# Reading a minibinder interface on a YfcL family protein, swap by swap

The target is a YfcL family protein.

Target sequence: MLSEYESYLLDKIDSRVEHATDDELFAGGYLQGHITLAIAELEQENNMQLEALRARVEESIKKAIKAGELSPPDQVLVLSTWNDLVNSIN

Starting minibinder: PSEETKRKVQEAFEEFKKEFKELAKEIKEVRAELRKVRAKDPELGKELLKEAGKDFMKSVKELFQKLKRELKEILS

Computed backbone of the complex, before any changes:
Amino acid sequence: MLSEYESYLLDKIDSRVEHATDDELFAGGYLQGHITLAIAELEQENNMQLEALRARVEESIKKAIKAGELSPPDQVLVLSTWNDLVNSIN
Amino acid sequence: PSEETKRKVQEAFEEFKKEFKELAKEIKEVRAELRKVRAKDPELGKELLKEAGKDFMKSVKELFQKLKRELKEILS
Repeated sequence: MLSEYESYLLDKIDSRVEHATDDELFAGGYLQGHITLAIAELEQENNMQLEALRARVEESIKKAIKAGELSPPDQVLVLSTWNDLVNSIN
Repeated sequence: PSEETKRKVQEAFEEFKKEFKELAKEIKEVRAELRKVRAKDPELGKELLKEAGKDFMKSVKELFQKLKRELKEILS
């Protein structure tokens, strides 16, 4: 179940690469890291729900923002890209 | 799963987090420098920024494939 969500999300990011801007390439790579981590953690917790994935990835990104890892424009870009990706599952 | 298995899984996650944070820091610094190049030479700067983005995506893919291999070995 989560492996299917992971495959879908990573494939969708990959499909955008050919025509992506530099900002979109950054956001895609950054999101791949957070998505992979979140899914691996949820699988260990035996939690296979999409809503758990949505929350965990968002929490992971927000923690990174609070730690100063992203510039303000990159914060907007990464969060908006994540929302676009996760909402496309439904 | 045994306590040793759980410990090895947690170690794999922490290694991934550390390496990903280092990649993210590097790309942030590279992008900042290449934006200065783009300000002076837009065509070159745009091309270099795209190449850096592609390299970053490749590096992150290699990192999560490493994580998956490690987890497969631990859980096999």

Every structure here is a prediction, and whether a swap strengthens, weakens or maintains binding is computed rather than measured.

## Step 1

Q: What happens with Lys61Val/Leu67Val, both in the binder's second helix?

A: The pair ranks lower than the starting design, which remains the running best. Binder Lys61 forms a salt bridge with target Asp14 and leans on Gln32, while binder Leu67 only grazes target Ala40. Valine cannot supply that charge pair, a plausible cost, but the variant has no reliable modelled pose and either swap could be responsible.

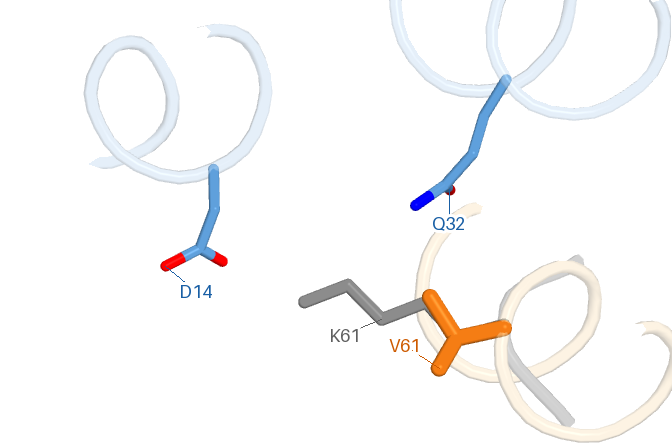
Lys61Val beside target Asp14 and Gln32, with the old side chain in gray, the new one in orange and target residues in blue. Only one of the repeated predictions is pictured each time, with dashes for its possible hydrogen bonds; a bond that most other predictions lack is treated as absent in the text.

## Step 2

Q: How does Phe20Tyr, in the first helix, compare?

A: It is predicted to destabilize the complex and is dropped. Binder Phe20 rests against target Tyr30, Gly33 and His34. Tyrosine adds only a hydroxyl, which may lack room or a hydrogen-bond partner here, though its placement is too uncertain to tell.

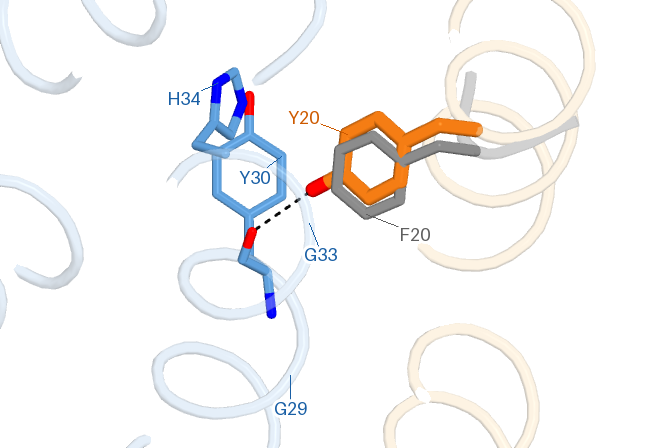
Phe20Tyr with target Gly29, Tyr30, Gly33 and His34.

## Step 3

Q: What comes of Lys21Glu/Ile27Val/Leu71Val, spread over both helices?

A: This variant ranks higher and becomes the running best. Binder Val27 keeps isoleucine's contact with target Phe26. Binder positions 21 and 71, which previously brushed target Glu69 and Ala40, now touch nothing consistently, and binder Lys17 loses its salt bridge to target Glu41. The contacts do not explain the gain.

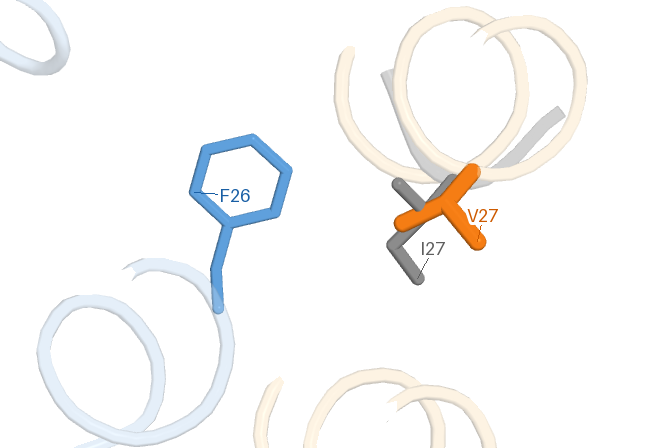
Ile27Val next to target Phe26.

## Step 4

Q: What does Leu49Lys do in the second helix?

A: It ranks far lower than the running best. Binder Leu49 lies against target Asp22, so a positive charge might look attractive, yet the lysine variant cannot be placed with confidence. Perhaps the flexible lysine gives up leucine's compact packing without settling into a useful charge pair.

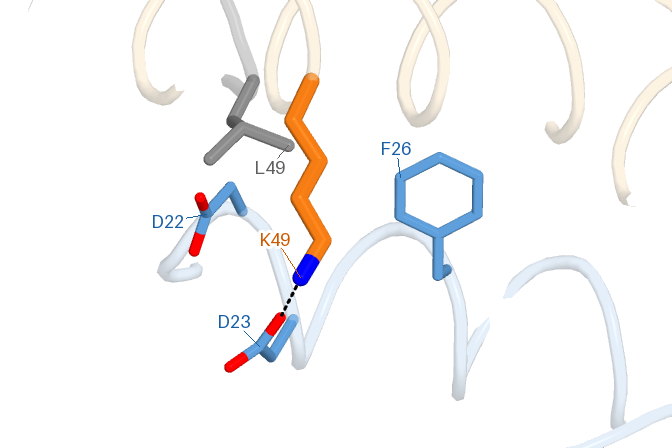
Leu49Lys near target Asp22, Asp23 and Phe26.

## Step 5

Q: Where does Phe16Val/Leu49Arg/Phe64Tyr land?

A: It ranks lower, so none of these swaps is kept. In the running best, binder Phe16 covers target Thr36 and Leu37, binder Leu49 meets target Asp22, and binder Phe64 touches target Glu6, Leu10 and Thr36. Shrinking one ring while adding polarity elsewhere may disturb this packing, but no dependable pose shows how.

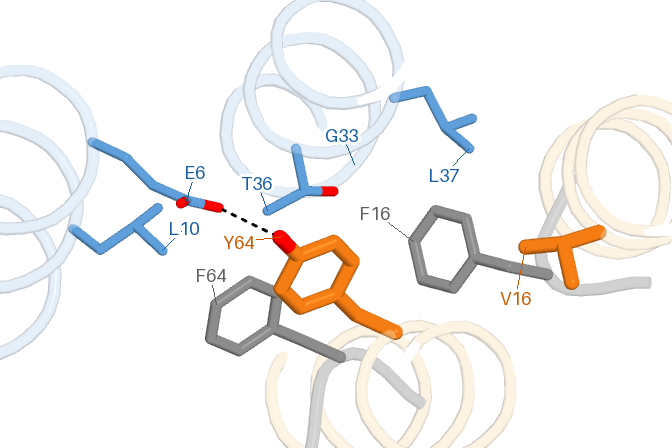
Phe64Tyr and Phe16Val with target Glu6, Leu10, Gly33, Thr36 and Leu37.

## Step 6

Q: How does Val27Ile/Leu49Lys fare, with the original residue back at position 27?

A: The pair is predicted to destabilize the complex severely and is set aside. Binder Val27 and Leu49 contact target Phe26 and Asp22 respectively; their replacements' contacts are uncertain. Lysine is the likelier cause, since it produces a large drop by itself in step 4.

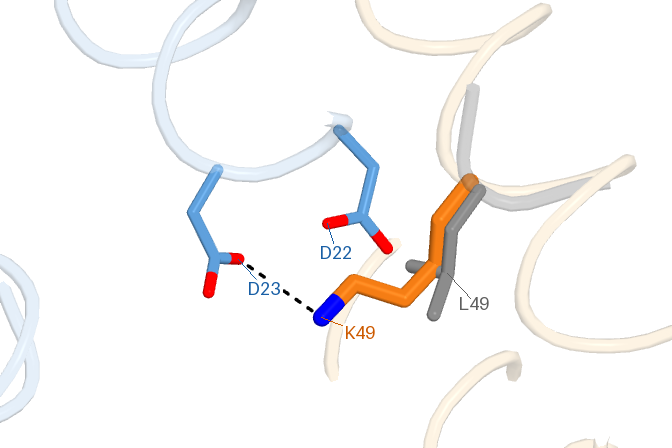
Leu49Lys beside target Asp22 and Asp23.

## Step 7

Q: What is the effect of Phe20Leu?

A: It ranks lower, and Phe20 stays. Leucine is still hydrophobic, but lacks the flat ring that meets target Tyr30, Gly33 and His34. No trustworthy pose emerges, although this result and step 2 together suggest a preference for a plain aromatic ring.

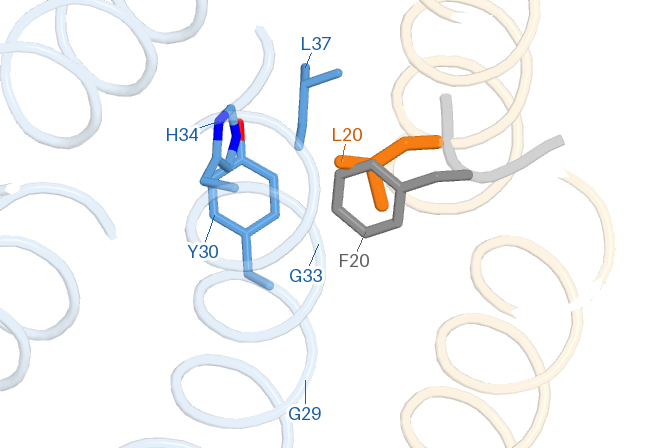
Phe20Leu among target Gly29, Tyr30, Gly33, His34 and Leu37.

## Step 8

Q: What about Phe56Gly, midway along the second helix?

A: The design ranks far lower and is discarded. Binder Phe56 sits against target Phe26, Gly29 and Tyr30, where the target's glycine leaves space between aromatic side chains. The variant's pose is uncertain, but removing the ring probably empties that space, and glycine also tends to loosen helices.

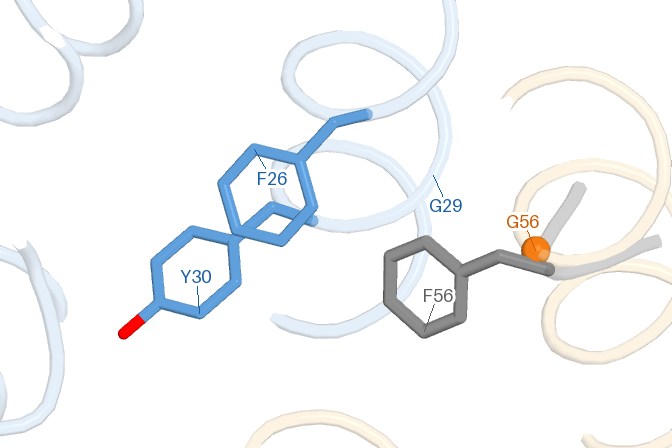
Phe56Gly, laid onto the earlier design's pose, with target Phe26, Gly29 and Tyr30.

## Step 9

Q: How does the complex respond to Ala24Val in the first helix?

A: The swap is predicted to stabilize it greatly, giving a new running best. Binder Ala24 touches only target Tyr30, whereas valine also reaches Phe26 and Glu69. Its extra methyl groups plausibly fill spare room beside the target's rings. Elsewhere, binder Arg31 and Lys68 gain salt bridges to target Asp22 and Glu6 respectively.

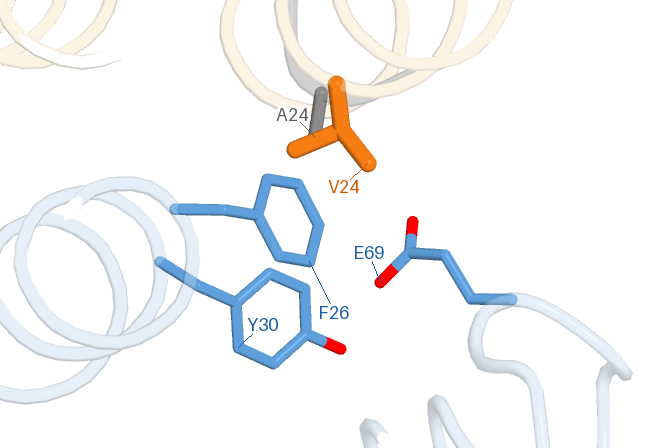
Ala24Val with target Phe26, Tyr30 and Glu69.

## Step 10

Q: What follows from Arg38Lys, also in the first helix?

A: It ranks far lower, so arginine is retained. Binder Arg38 forms a salt bridge with target Asp22, while lysine finds no lasting partner. The charge is the same, which suggests that arginine's longer reach and broad guanidinium group matter here.

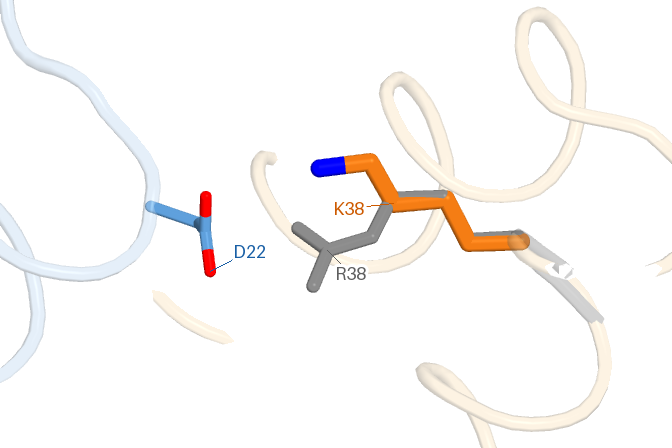
Arg38Lys and target Asp22.

## Step 11

Q: How does Phe13Leu/Phe16His, on neighbouring turns of the first helix, perform?

A: It ranks higher, and both swaps join the running best. Binder Leu13 keeps target Ala40 and Glu41 but gives up Leu37 and Gln44. Binder His16 only skims target Leu37, where phenylalanine packed against both Gly33 and Leu37. Other contacts shift, with binder Lys50 now meeting target Desp22's side of the site, but nothing clearly explains the gain or singles out either swap.

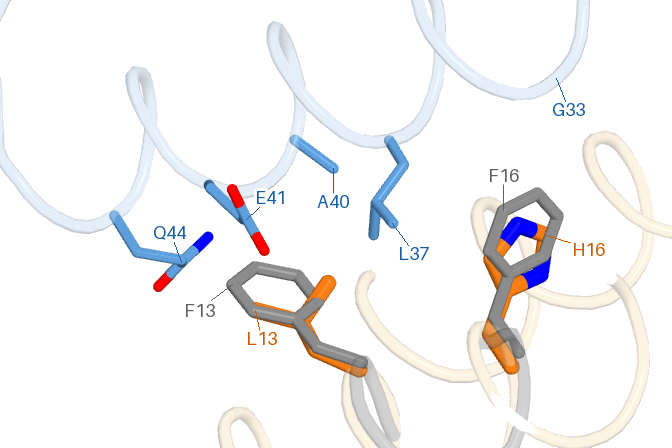
Phe13Leu/Phe16His with target Gly33, Leu37, Ala40, Glu41 and Gln44.

## Step 12

Q: What does Val9Leu/Phe56Val bring?

A: A large predicted destabilization of the complex, so neither swap stays. Binder Leu9 touches target Gln44 just as valine did. Binder Val56, however, retains only target Gly29 and loses Phe26 and Tyr30. Given step 8, the missing aromatic packing is the likely cause.

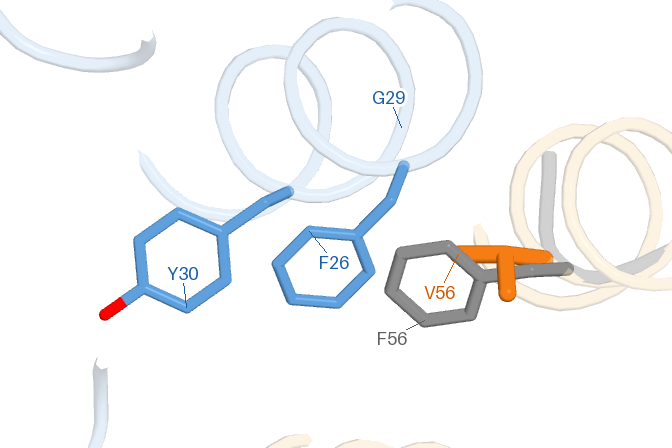
Phe56Val facing target Phe26, Gly29 and Tyr30.

## Step 13

Q: Where does Leu49His rank?

A: Lower than the running best, which keeps its leucine. Histidine still lies against target Asp22, but binder Arg35 loses its salt bridge to target Asp23. The cost may therefore be indirect, with the ring unsettling the nearby charge pairs.

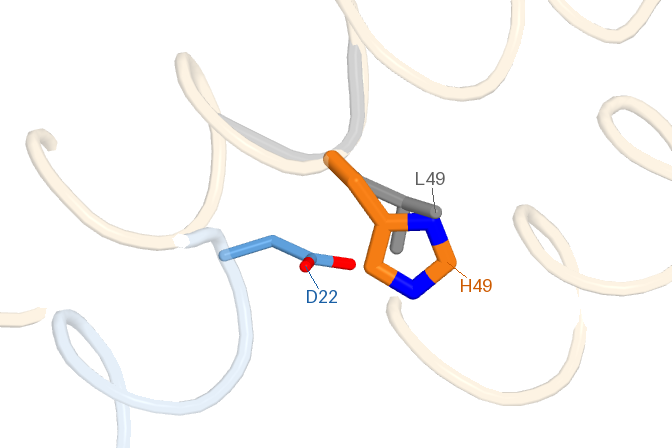
Leu49His against target Asp22.

## Step 14

Q: What happens with Val24Tyr?

A: It is predicted to destabilize the complex, and valine stays. Tyrosine keeps the contact with target Tyr30 and hydrogen-bonds to the backbone of Glu69. Meanwhile, binder Lys28 loses its own bond to that backbone, and binder Phe20 parts from target His34. The bulky ring seems to gain its hold at its neighbours' expense.

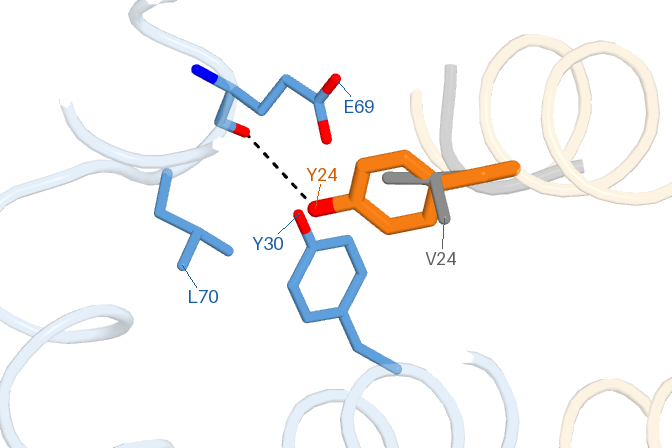
Val24Tyr with target Tyr30, Glu69 and Leu70.

## Step 15

Q: How does Lys18Glu/Met57Gln/Lys61Arg compare?

A: It ranks about level, leaving the running best unchanged. Binder position 18 has no steady contact either way. Binder Gln57 trades methionine's packing against target Val17 and Leu25 for a hydrogen bond to the Leu25 backbone and contact with Gly28 and Gly29. Binder Arg61 preserves the salt bridge to target Asp14, touches Leu10 and hydrogen-bonds to Gln32. Gains and losses may cancel.

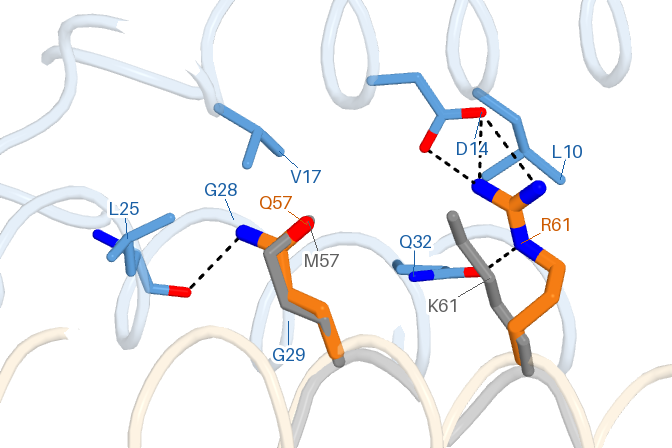
Met57Gln/Lys61Arg with target Leu10, Asp14, Val17, Leu25, Gly28, Gly29 and Gln32.

## Step 16

Q: What is the result of Leu49Arg/Phe64Tyr?

A: Predicted stability is essentially unchanged, and the pair is not adopted. Binder Arg49 adds salt bridges to target Asp22 and Asp23, but binder Arg35 loses its bridge to the latter, perhaps through competition. Binder Tyr64 keeps target Glu6 and Thr36 while adding a hydrogen bond to Glu6. This casts suspicion on Phe16Val in step 5, although the surrounding design has since changed.

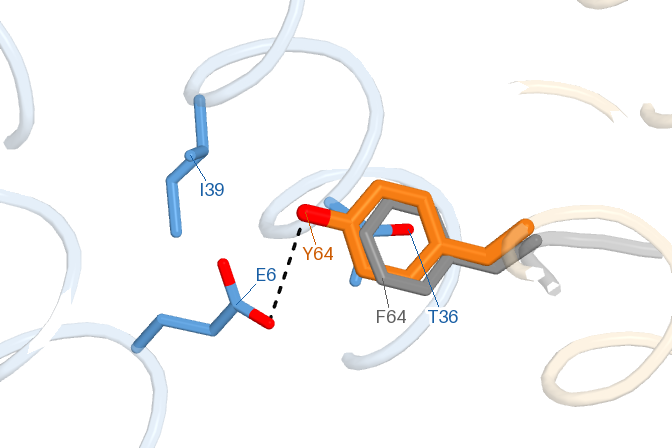
Phe64Tyr near target Glu6, Thr36 and Ile39.

## Step 17

Q: How does Val24Leu/Phe56Arg, with a swap in each helix, fare?

A: It ranks far lower and is dropped. Binder Leu24 holds target Tyr30 but loses Glu69, while binder Arg56 keeps only target Phe26, losing Gly29 and Tyr30. Binder Phe20 also separates from target Tyr30. A charged side chain probably suits this aromatic patch poorly, though leucine may share the blame.

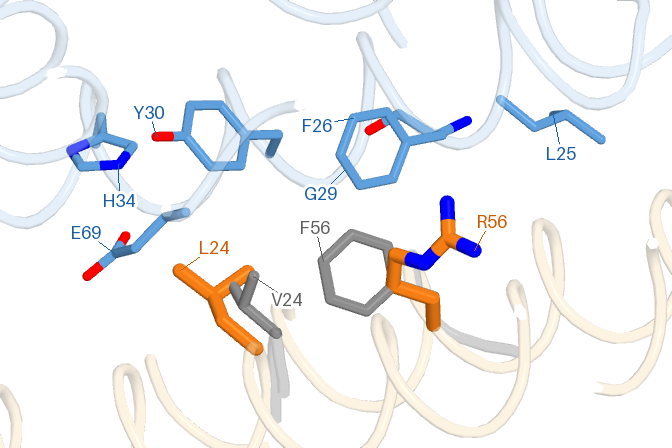
Val24Leu/Phe56Arg with target Leu25, Phe26, Gly29, Tyr30, His34 and Glu69.

## Step 18

Q: What does the charge reversal Lys50Glu do in the second helix?

A: It ranks about the same, so the running best stands. Both side chains rest against target Asp22 and Leu25, and lysine has no salt bridge there to lose. The contact probably relies on the hydrocarbon stem that both residues have.

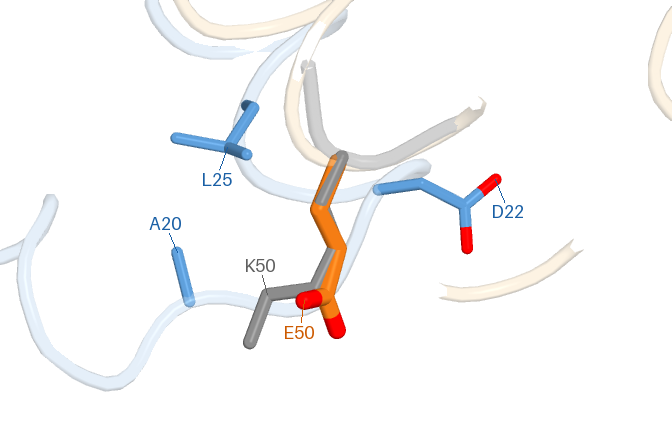
Lys50Glu beside target Ala20, Asp22 and Leu25.

## Step 19

Q: What comes of Phe20Arg/Val24Met?

A: The pair is predicted to destabilize the complex sharply and is not kept. Binder Arg20 gains a hydrogen bond to target His34 and a salt bridge to Glu69, but abandons Tyr30 and Gly33. Binder Met24 touches target Phe26 and Tyr30 while losing Glu69. The new polar bonds apparently cannot repay the lost packing, though the two swaps' effects are not separated.

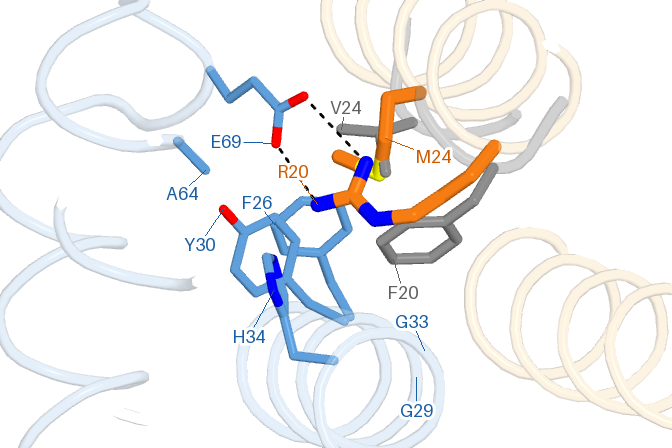
Phe20Arg/Val24Met with target Phe26, Tyr30, Gly33, His34 and Glu69.

## The resulting design

The overall best is the design from step 11, which carries Phe13Leu/Phe16His/Lys21Glu/Ala24Val/Ile27Val/Leu71Val. It ranks far higher than the start, and its interface is predicted with confidence.

Final sequence: PSEETKRKVQEALEEHKKEFEELVKEVKEVRAELRKVRAKDPELGKELLKEAGKDFMKSVKELFQKLKREVKEILS

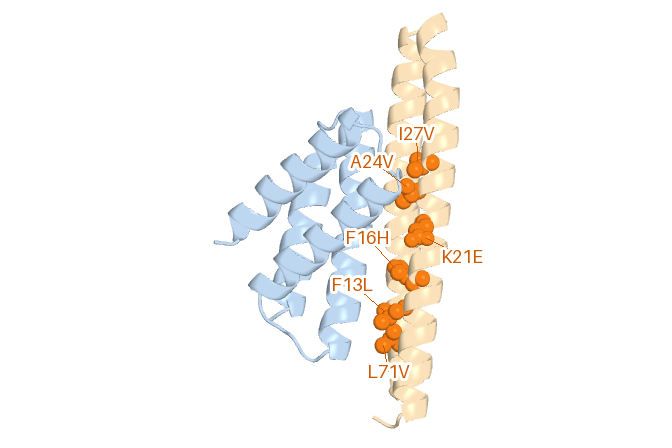
The whole final complex, with the target in pale blue, the binder in pale orange and side chains that differ from the start as orange spheres.

## What this target wants from a binder

The predictions favor close hydrophobic packing around target Phe26, Gly29, Tyr30 and Gly33. Binder positions 20 and 56 do best with phenylalanine, as every variant replacing either ranks lower. At binder position 24, valine appears to offer the best size, well ahead of alanine and also ahead of tyrosine.

At the acidic patch around target Asp22 and Asp23, binder Arg31, Arg35 and Arg38 supply the modelled salt bridges, and arginine is strongly preferred to lysine at position 38. Nearby, binder position 49 favors leucine over histidine and especially lysine, while arginine breaks even when paired with Tyr64.

Other binder positions look more forgiving. Position 50 accepts either charge, positions 13 and 16 can become leucine and histidine together, and Gln57 with Arg61 is tolerated in a variant that keeps the salt bridge to target Asp14. Above all, the predictions argue against removing the central phenylalanine rings, treating lysine and arginine as interchangeable, or adding a polar contact that displaces a neighbour's.